# Fitting a nanobody to the helices and loop of a Thiothrix protein

How does a binder grip a surface that mixes charged side chains, oily patches and exposed backbone? Polar groups give up water when they are buried and need new partners in return, while nonpolar groups need a close fit. That is the problem posed by this site on the DnaK suppressor protein-like N-terminal domain-containing protein from Thiothrix.

The target sequence, which may be one domain of the protein: MNNQTRQPATRAELEALETELVKREQKLVADLQGTHDKDLEEQAIERQTDEVWDALLIQTRNELAEVRAALLRLQ

The starting binder, a 116-residue nanobody: QLQLVESGGGLVQAGGSLRLSCTASGSYTNMGWFRQGPGKEREFVAVILVDVPFTFYVDSVKGRFTISRDNAKNTLYLQMNSLKSEDTAVYYCAAKGPDGDSRWYWGKGTRVTVSS

A model of the two together, with the target as the first chain:
């Protein structure tokens, strides 16, 4: 069978990436759930870190959706 | 109680390099660097996640700064290369405490001045 140059990722490679992305997503969600502090001085700082974490979570979910779509195409 | 101590700041000419260190006394999980330039708000620089091999940088430092962590020493590093005058700031280390402690802890900062 002729392999295409610059071949697409294998099912095994995509499954490994999916596993890594799921772990990353779970970590980011957990971090966001535990960040509330009543100290007003620290609330502004926590808001900034939450904004960074939110952006990372969105990016991670987008990457995960792409990997899952690729896995469906290999069925 | 988690305490963070930054070191390695100083005066450096543009194009030069510095390595910042942040030593934690206590247990921590995620760590990162923020900075506050003159007349500016504190901004995110870089973060490293624990138990997940992931780092992330603000666009303005990508390719010049490298965050790393020595878990055995509870120490976070920021290697800063190709420094520019706009990198002048007080750099703050931040860390999240262990599981069950959801607070972020901050160091007092280390000053970096990049001169022309």

All structures and binding outcomes here are computed, and none has been measured. Residues are numbered sequentially along each chain, without an antibody numbering scheme, and CDR1 to CDR3 are the nanobody's binding loops. Each trial is compared with the reference, meaning the best design so far.

## The edge of CDR2

Is V50I bad news for binding? No, the prediction is neutral. The binder's Val50 only grazes target Lys27, and the slightly larger isoleucine finds no lasting contact, so its extra carbon seems to have little to do. Hydrogen bonds appear elsewhere, to target Lys27 and Thr35, but the starting design remains the reference.

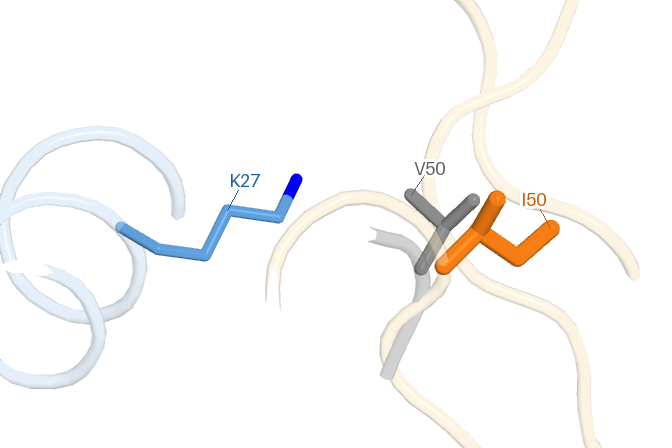
V50I beside target Lys27, with the old side chain in gray, the new one in orange and the target in blue. Only one of the repeated predictions is pictured each time, with dashes for its possible hydrogen bonds; a bond that most other predictions lack is treated as absent in the text.

## CDR3 and the target's loop

Is S102N tolerated without loss of affinity? Yes, predicted affinity is about the same, and the reference stays. In the binder's CDR3, Ser102 rests against Gly34 in the target's loop and hydrogen-bonds to its backbone. Asparagine keeps the packing but loses the bond, while binder Thr29 gains one to target Lys27.

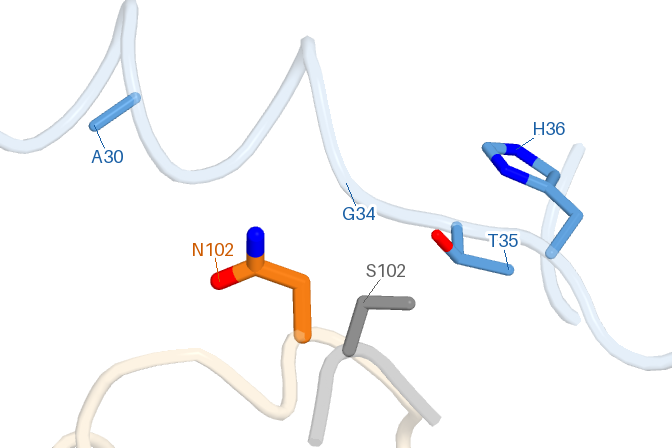
S102N with target Ala30, Gly34, Thr35 and His36.

Is K96Q + S102R likely to hurt the interaction? No, it is predicted to help, and the pair enters the reference. Binder Lys96, also in CDR3, lies against target Asp31 and bonds to its backbone, whereas Gln96 merely brushes target Trp53. Arg102 takes over those Asp31 contacts, lies along target Gly34 and Thr35, and forms a salt bridge with target Asp50.

The binder's backbone at Gly100 and Arg102 also bonds to that of Thr35, although binder Trp104 loses its packing against Trp53. Arginine's reach and charge plausibly explain the gain, but this trial cannot divide the credit between the mutations.

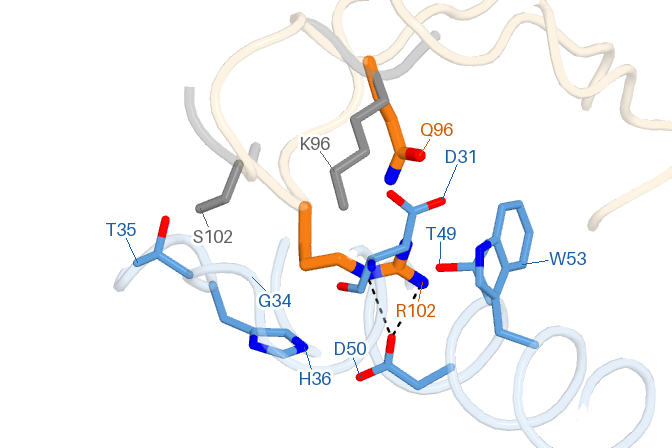
K96Q + S102R among target residues including Asp31, Gly34, Thr35, Asp50 and Trp53.

Is the D101S variant a weaker or stronger partner for the target? Stronger, by prediction, so it becomes the reference. Binder Asp101 hardly meets target Thr35, and serine only skims Gly34 and Thr35, while the neighboring Arg102 gains packing against target Glu46. Removing a negative charge near an acidic surface may be what helps, since serine's own contacts explain little.

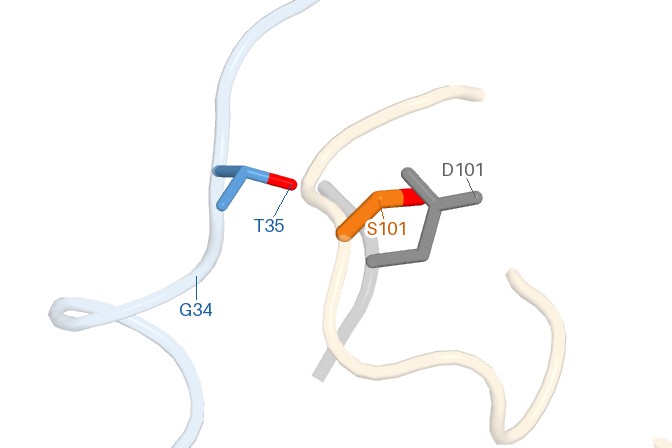
D101S next to target Gly34 and Thr35.

Is binding lower or higher after S101L? Neither: computed binding is essentially the same, and Ser101 stays. Leucine settles against target Thr35, and binder Asp51 gains a salt bridge to target Lys27, but binder Arg102 loses contact with target Trp53. Equal results for such different uncharged residues fit the idea that losing aspartate's charge matters more than what replaces it.

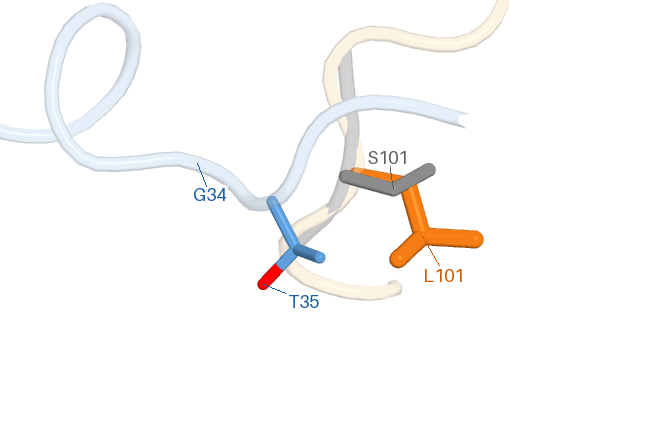
S101L next to target Gly34 and Thr35.

## Around the target's acidic residues

Is T29E + R103A bad news for binding? Yes, predicted binding suffers, and the pair is dropped. In CDR1, binder position 29 barely reaches target Lys27 as either threonine or glutamate. In CDR3, alanine keeps Arg103's backbone hydrogen bond to target Glu46 but loses its salt bridge to target Asp37. That loss is the likelier cause, though the added glutamate could contribute.

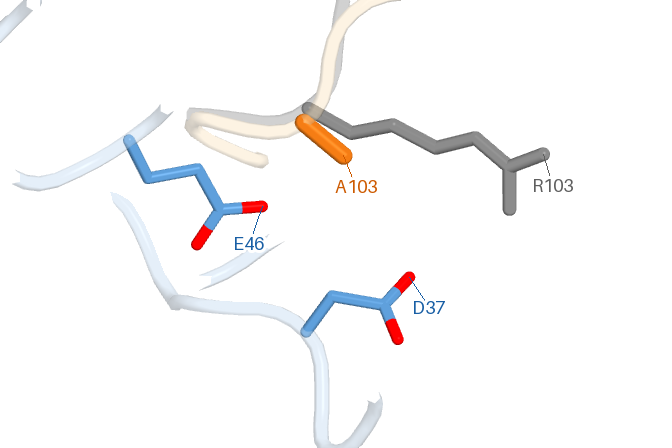
R103A with target Asp37 and Glu46.

Is R102K tolerated without loss of affinity? Yes, modelled affinity is about unchanged, so the reference keeps arginine. Lysine preserves the salt bridge to target Asp50 and the packing along Gly34, Thr35, His36 and Glu46. Its hydrogen bond goes to the target backbone at Leu32 instead of Asp31. Either long, positive side chain seems able to fill this role.

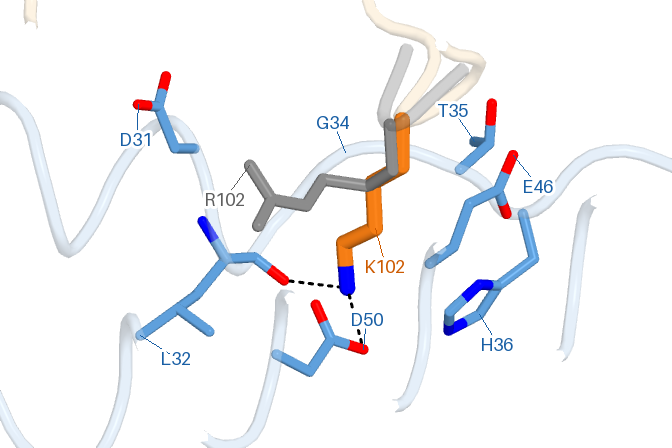
R102K among target residues including Asp31, Leu32, Thr35, Glu46 and Asp50.

Is R102Q + R103Y likely to hurt the interaction? Yes, it is predicted to hurt badly, and the reference stands. The pair removes the binder's positive partners for target Asp50 and Asp37 together. The variant cannot be placed reliably on the target, so its contacts are unknown, and lost charge pairing is only an inference.

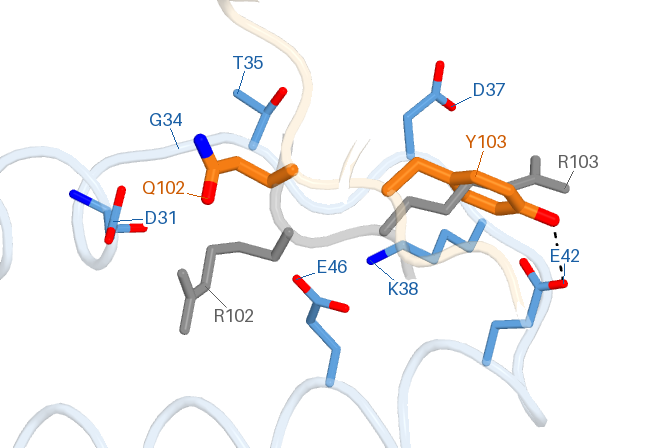
R102Q + R103Y with target residues including Asp31, Thr35, Asp37, Glu42 and Glu46.

Is the variant with R103Y alone a weaker or stronger partner? Weaker in the prediction, though less severely than the pair, and Arg103 stays. Tyrosine lies against target Asp37 and Glu42, but the salt bridge to Asp37 and the backbone bond to Glu46 are gone. A neutral ring appears to be a poor substitute for a positive charge among these carboxylates.

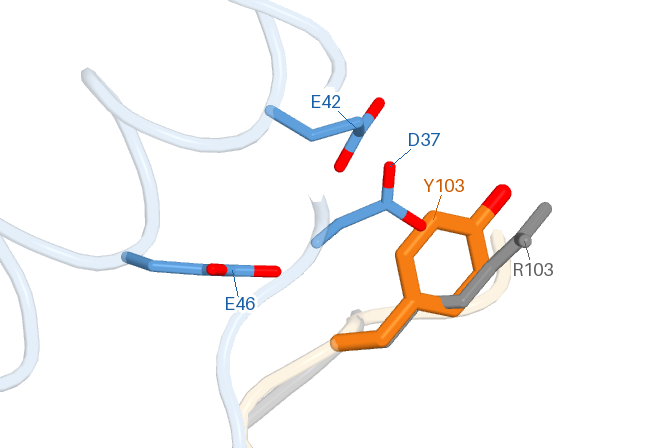
R103Y with target Asp37, Glu42 and Glu46.

Is binding lower or higher after R102L? Far lower, as computed, so leucine is not kept. It touches target Asp31 and Trp53 but gives up the loop contacts and the Asp50 salt bridge. The binder shifts on the target, and its Asn30 loses hydrogen bonds to target Lys27 and Asp31. This suggests that Arg102 helps position the wider interface.

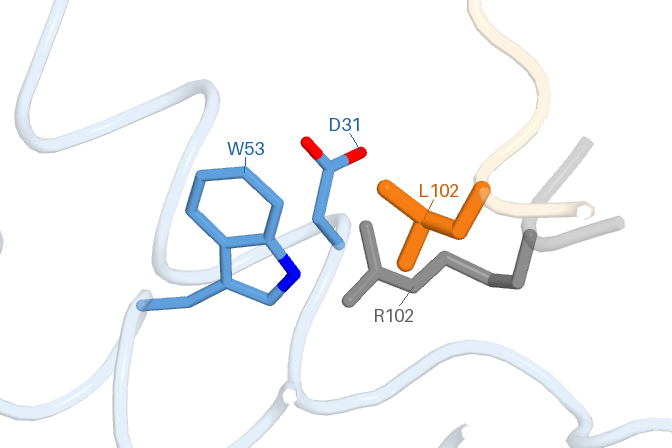
R102L with target Asp31 and Trp53, the old binder laid onto the new pose.

## Along the target's helices

Is T29D + W104F bad news for binding? Yes, predicted binding falls, and neither mutation is retained. Binder Asp29 turns a glancing contact into a salt bridge with target Lys27, but also sits near the like charge of target Asp31. In CDR3, Phe104 still rests on target Thr49 but lacks tryptophan's hydrogen bond to it and its packing against target Trp53. Either mutation could carry a cost.

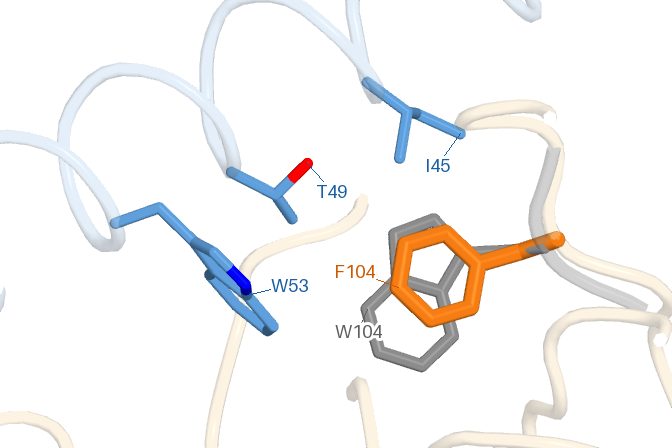
W104F with target Ile45, Thr49 and Trp53.

Is T29L + R102Y tolerated without loss of affinity? No, predicted affinity drops sharply, and the reference holds. Binder Leu29, like threonine, only grazes target Lys27. Tyr102 hydrogen-bonds to target Asp50 and lies against Asp31, Thr49 and Trp53, but the salt bridge and loop contacts disappear, as do binder Asn30's hydrogen bonds. The contacts point toward position 102, although the pair cannot establish that.

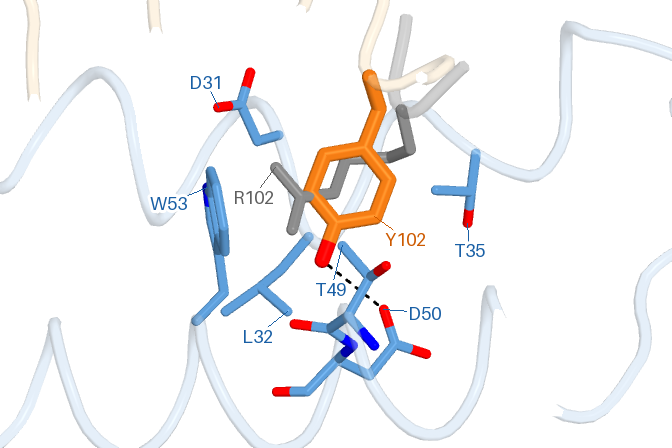
R102Y with target residues including Asp31, Thr49, Asp50 and Trp53, the old binder laid onto the new pose.

Is W104F by itself likely to hurt the interaction? Yes, binding is expected to weaken, so Trp104 stays. Phenylalanine again keeps the packing against target Thr49 while losing the hydrogen bond and the Trp53 contact. Tryptophan offers both a broader ring and an NH donor, which probably suits a spot that is part aromatic and part polar.

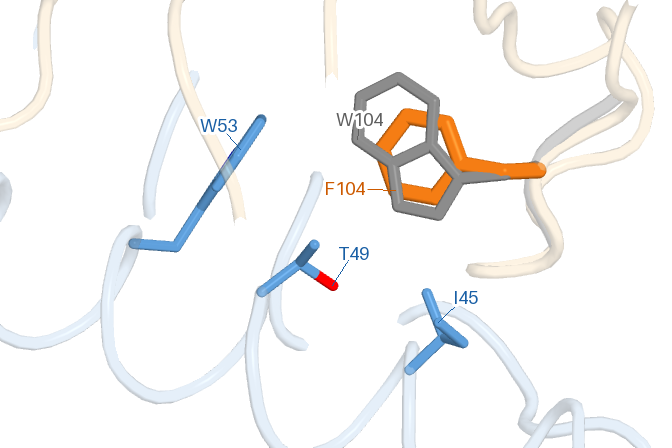
W104F alone, beside target Ile45, Thr49 and Trp53.

Is the N30Y variant a weaker or stronger partner? Much weaker, the prediction says, and it is set aside. Asn30, in the binder's CDR1, hydrogen-bonds to target Lys27 and Asp31, a helical turn apart. Tyrosine trades those bonds for packing against target Trp53. The binder shifts, and its Val47 and Leu49 lose their own hold on Trp53, suggesting that the bulky ring displaces useful contacts.

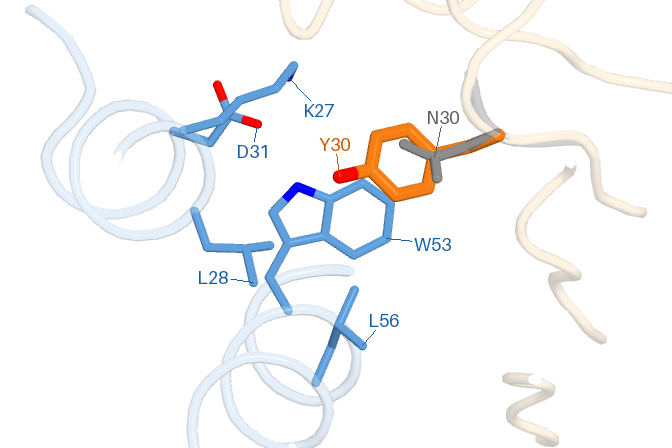
N30Y with target residues including Lys27, Asp31 and Trp53, the old binder laid onto the new pose.

Is binding lower or higher after R102Y alone? Far lower in the model, even with Thr29 untouched, and the reference is unchanged. Tyrosine again hydrogen-bonds to target Asp50 but leaves the target's loop. Binder Gly100 and Arg103 also lose their backbone bonds to target Thr35 and Glu46, respectively. A neutral bond to Asp50 apparently cannot replace a salt bridge made while lying along the loop.

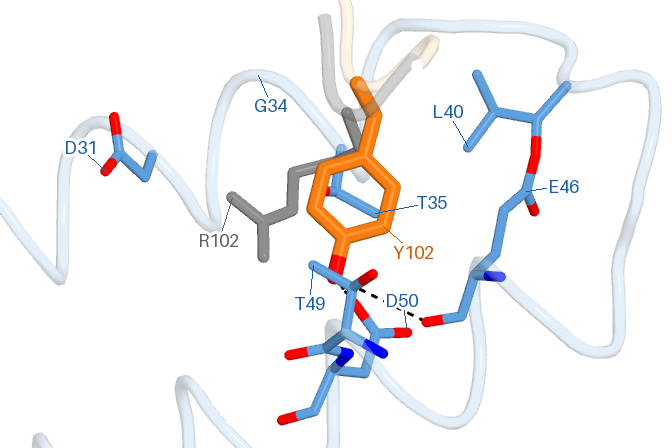
R102Y among target residues including Thr35, Glu46, Thr49 and Asp50.

## The base of CDR1 and the neighboring loops

Is M31I bad news for binding? No, predicted binding rises, and the mutation joins the reference. Neither methionine nor isoleucine makes a steady target contact from this position at the end of CDR1, so the contacts do not explain the result. The position usually faces a nanobody's core, and a branched side chain might steady the loop carrying Asn30.

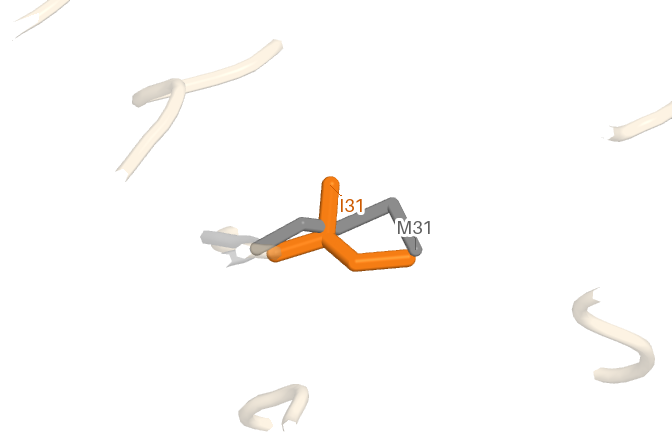
M31I, with no target residue close enough to be drawn.

Is F54E + R102Q tolerated without loss of affinity? No, the predicted loss is large, and the pair is not kept. In CDR2, binder Phe54 lies against target Arg24 and Leu56, whereas glutamate gains a salt bridge to Arg24 and gives up Leu56. Gln102 keeps much of arginine's loop packing and hydrogen-bonds to target Asp50, but cannot form a salt bridge. Lost nonpolar contact, lost positive charge or both may be responsible.

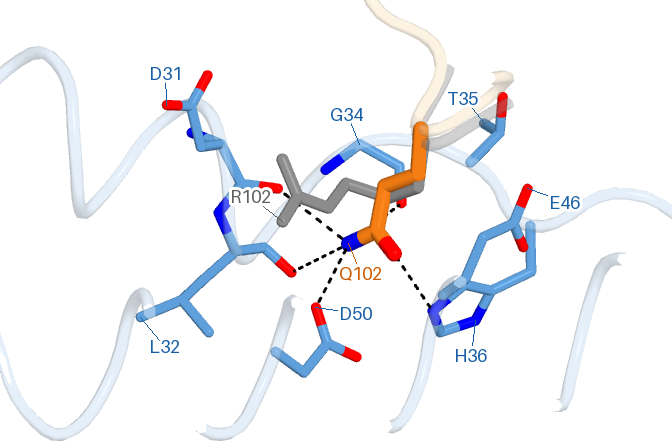
R102Q among target residues including Asp31, Gly34, Thr35, His36 and Asp50.

## The interface as a whole

The best design of the series carries M31I + K96Q + D101S + S102R. Its predicted binding ranks far above that of the start, and its interface is modelled with confidence.

Its sequence: QLQLVESGGGLVQAGGSLRLSCTASGSYTNIGWFRQGPGKEREFVAVILVDVPFTFYVDSVKGRFTISRDNAKNTLYLQMNSLKSEDTAVYYCAAQGPDGSRRWYWGKGTRVTVSS

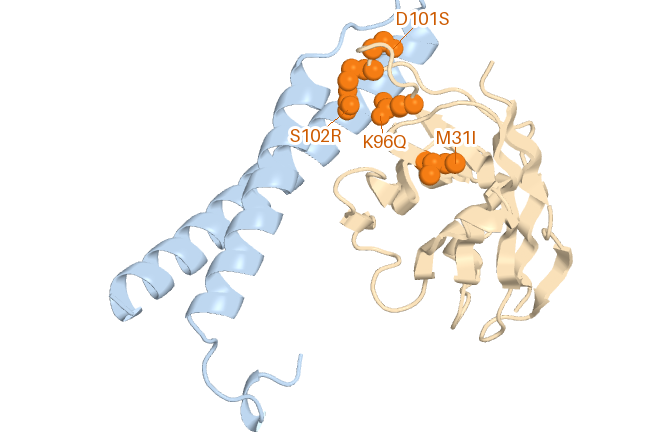
The final complex, with the target in pale blue, the binder in pale orange and the side chains that differ from the start as orange spheres.

The predictions favor a CDR3 that meets the target's acids with positive charge. Binder position 102 wants arginine or lysine, long enough to follow the target's Gly34 to His36 stretch and pair with Asp50. Position 103 favors arginine opposite target Asp37, and position 101 does better with uncharged serine or leucine than with aspartate. Gln96 accompanies these residues but is never tested alone.

Against the helices, the predictions favor a compact hydrogen-bonding asparagine at binder position 30, isoleucine beside it at 31, and tryptophan at 104. In the final model, binder Phe44, Val47, Leu49, Phe54 and Phe56 cover the target's nonpolar Val52, Trp53 and Leu56, though these trials hardly probe that patch.

The changes to avoid, on these predictions, are neutral residues at 102 or 103, a bulky ring at 30 and a smaller ring at 104. A new contact is not enough to recommend a mutation here, especially when it replaces a salt bridge or a well-placed hydrogen bond.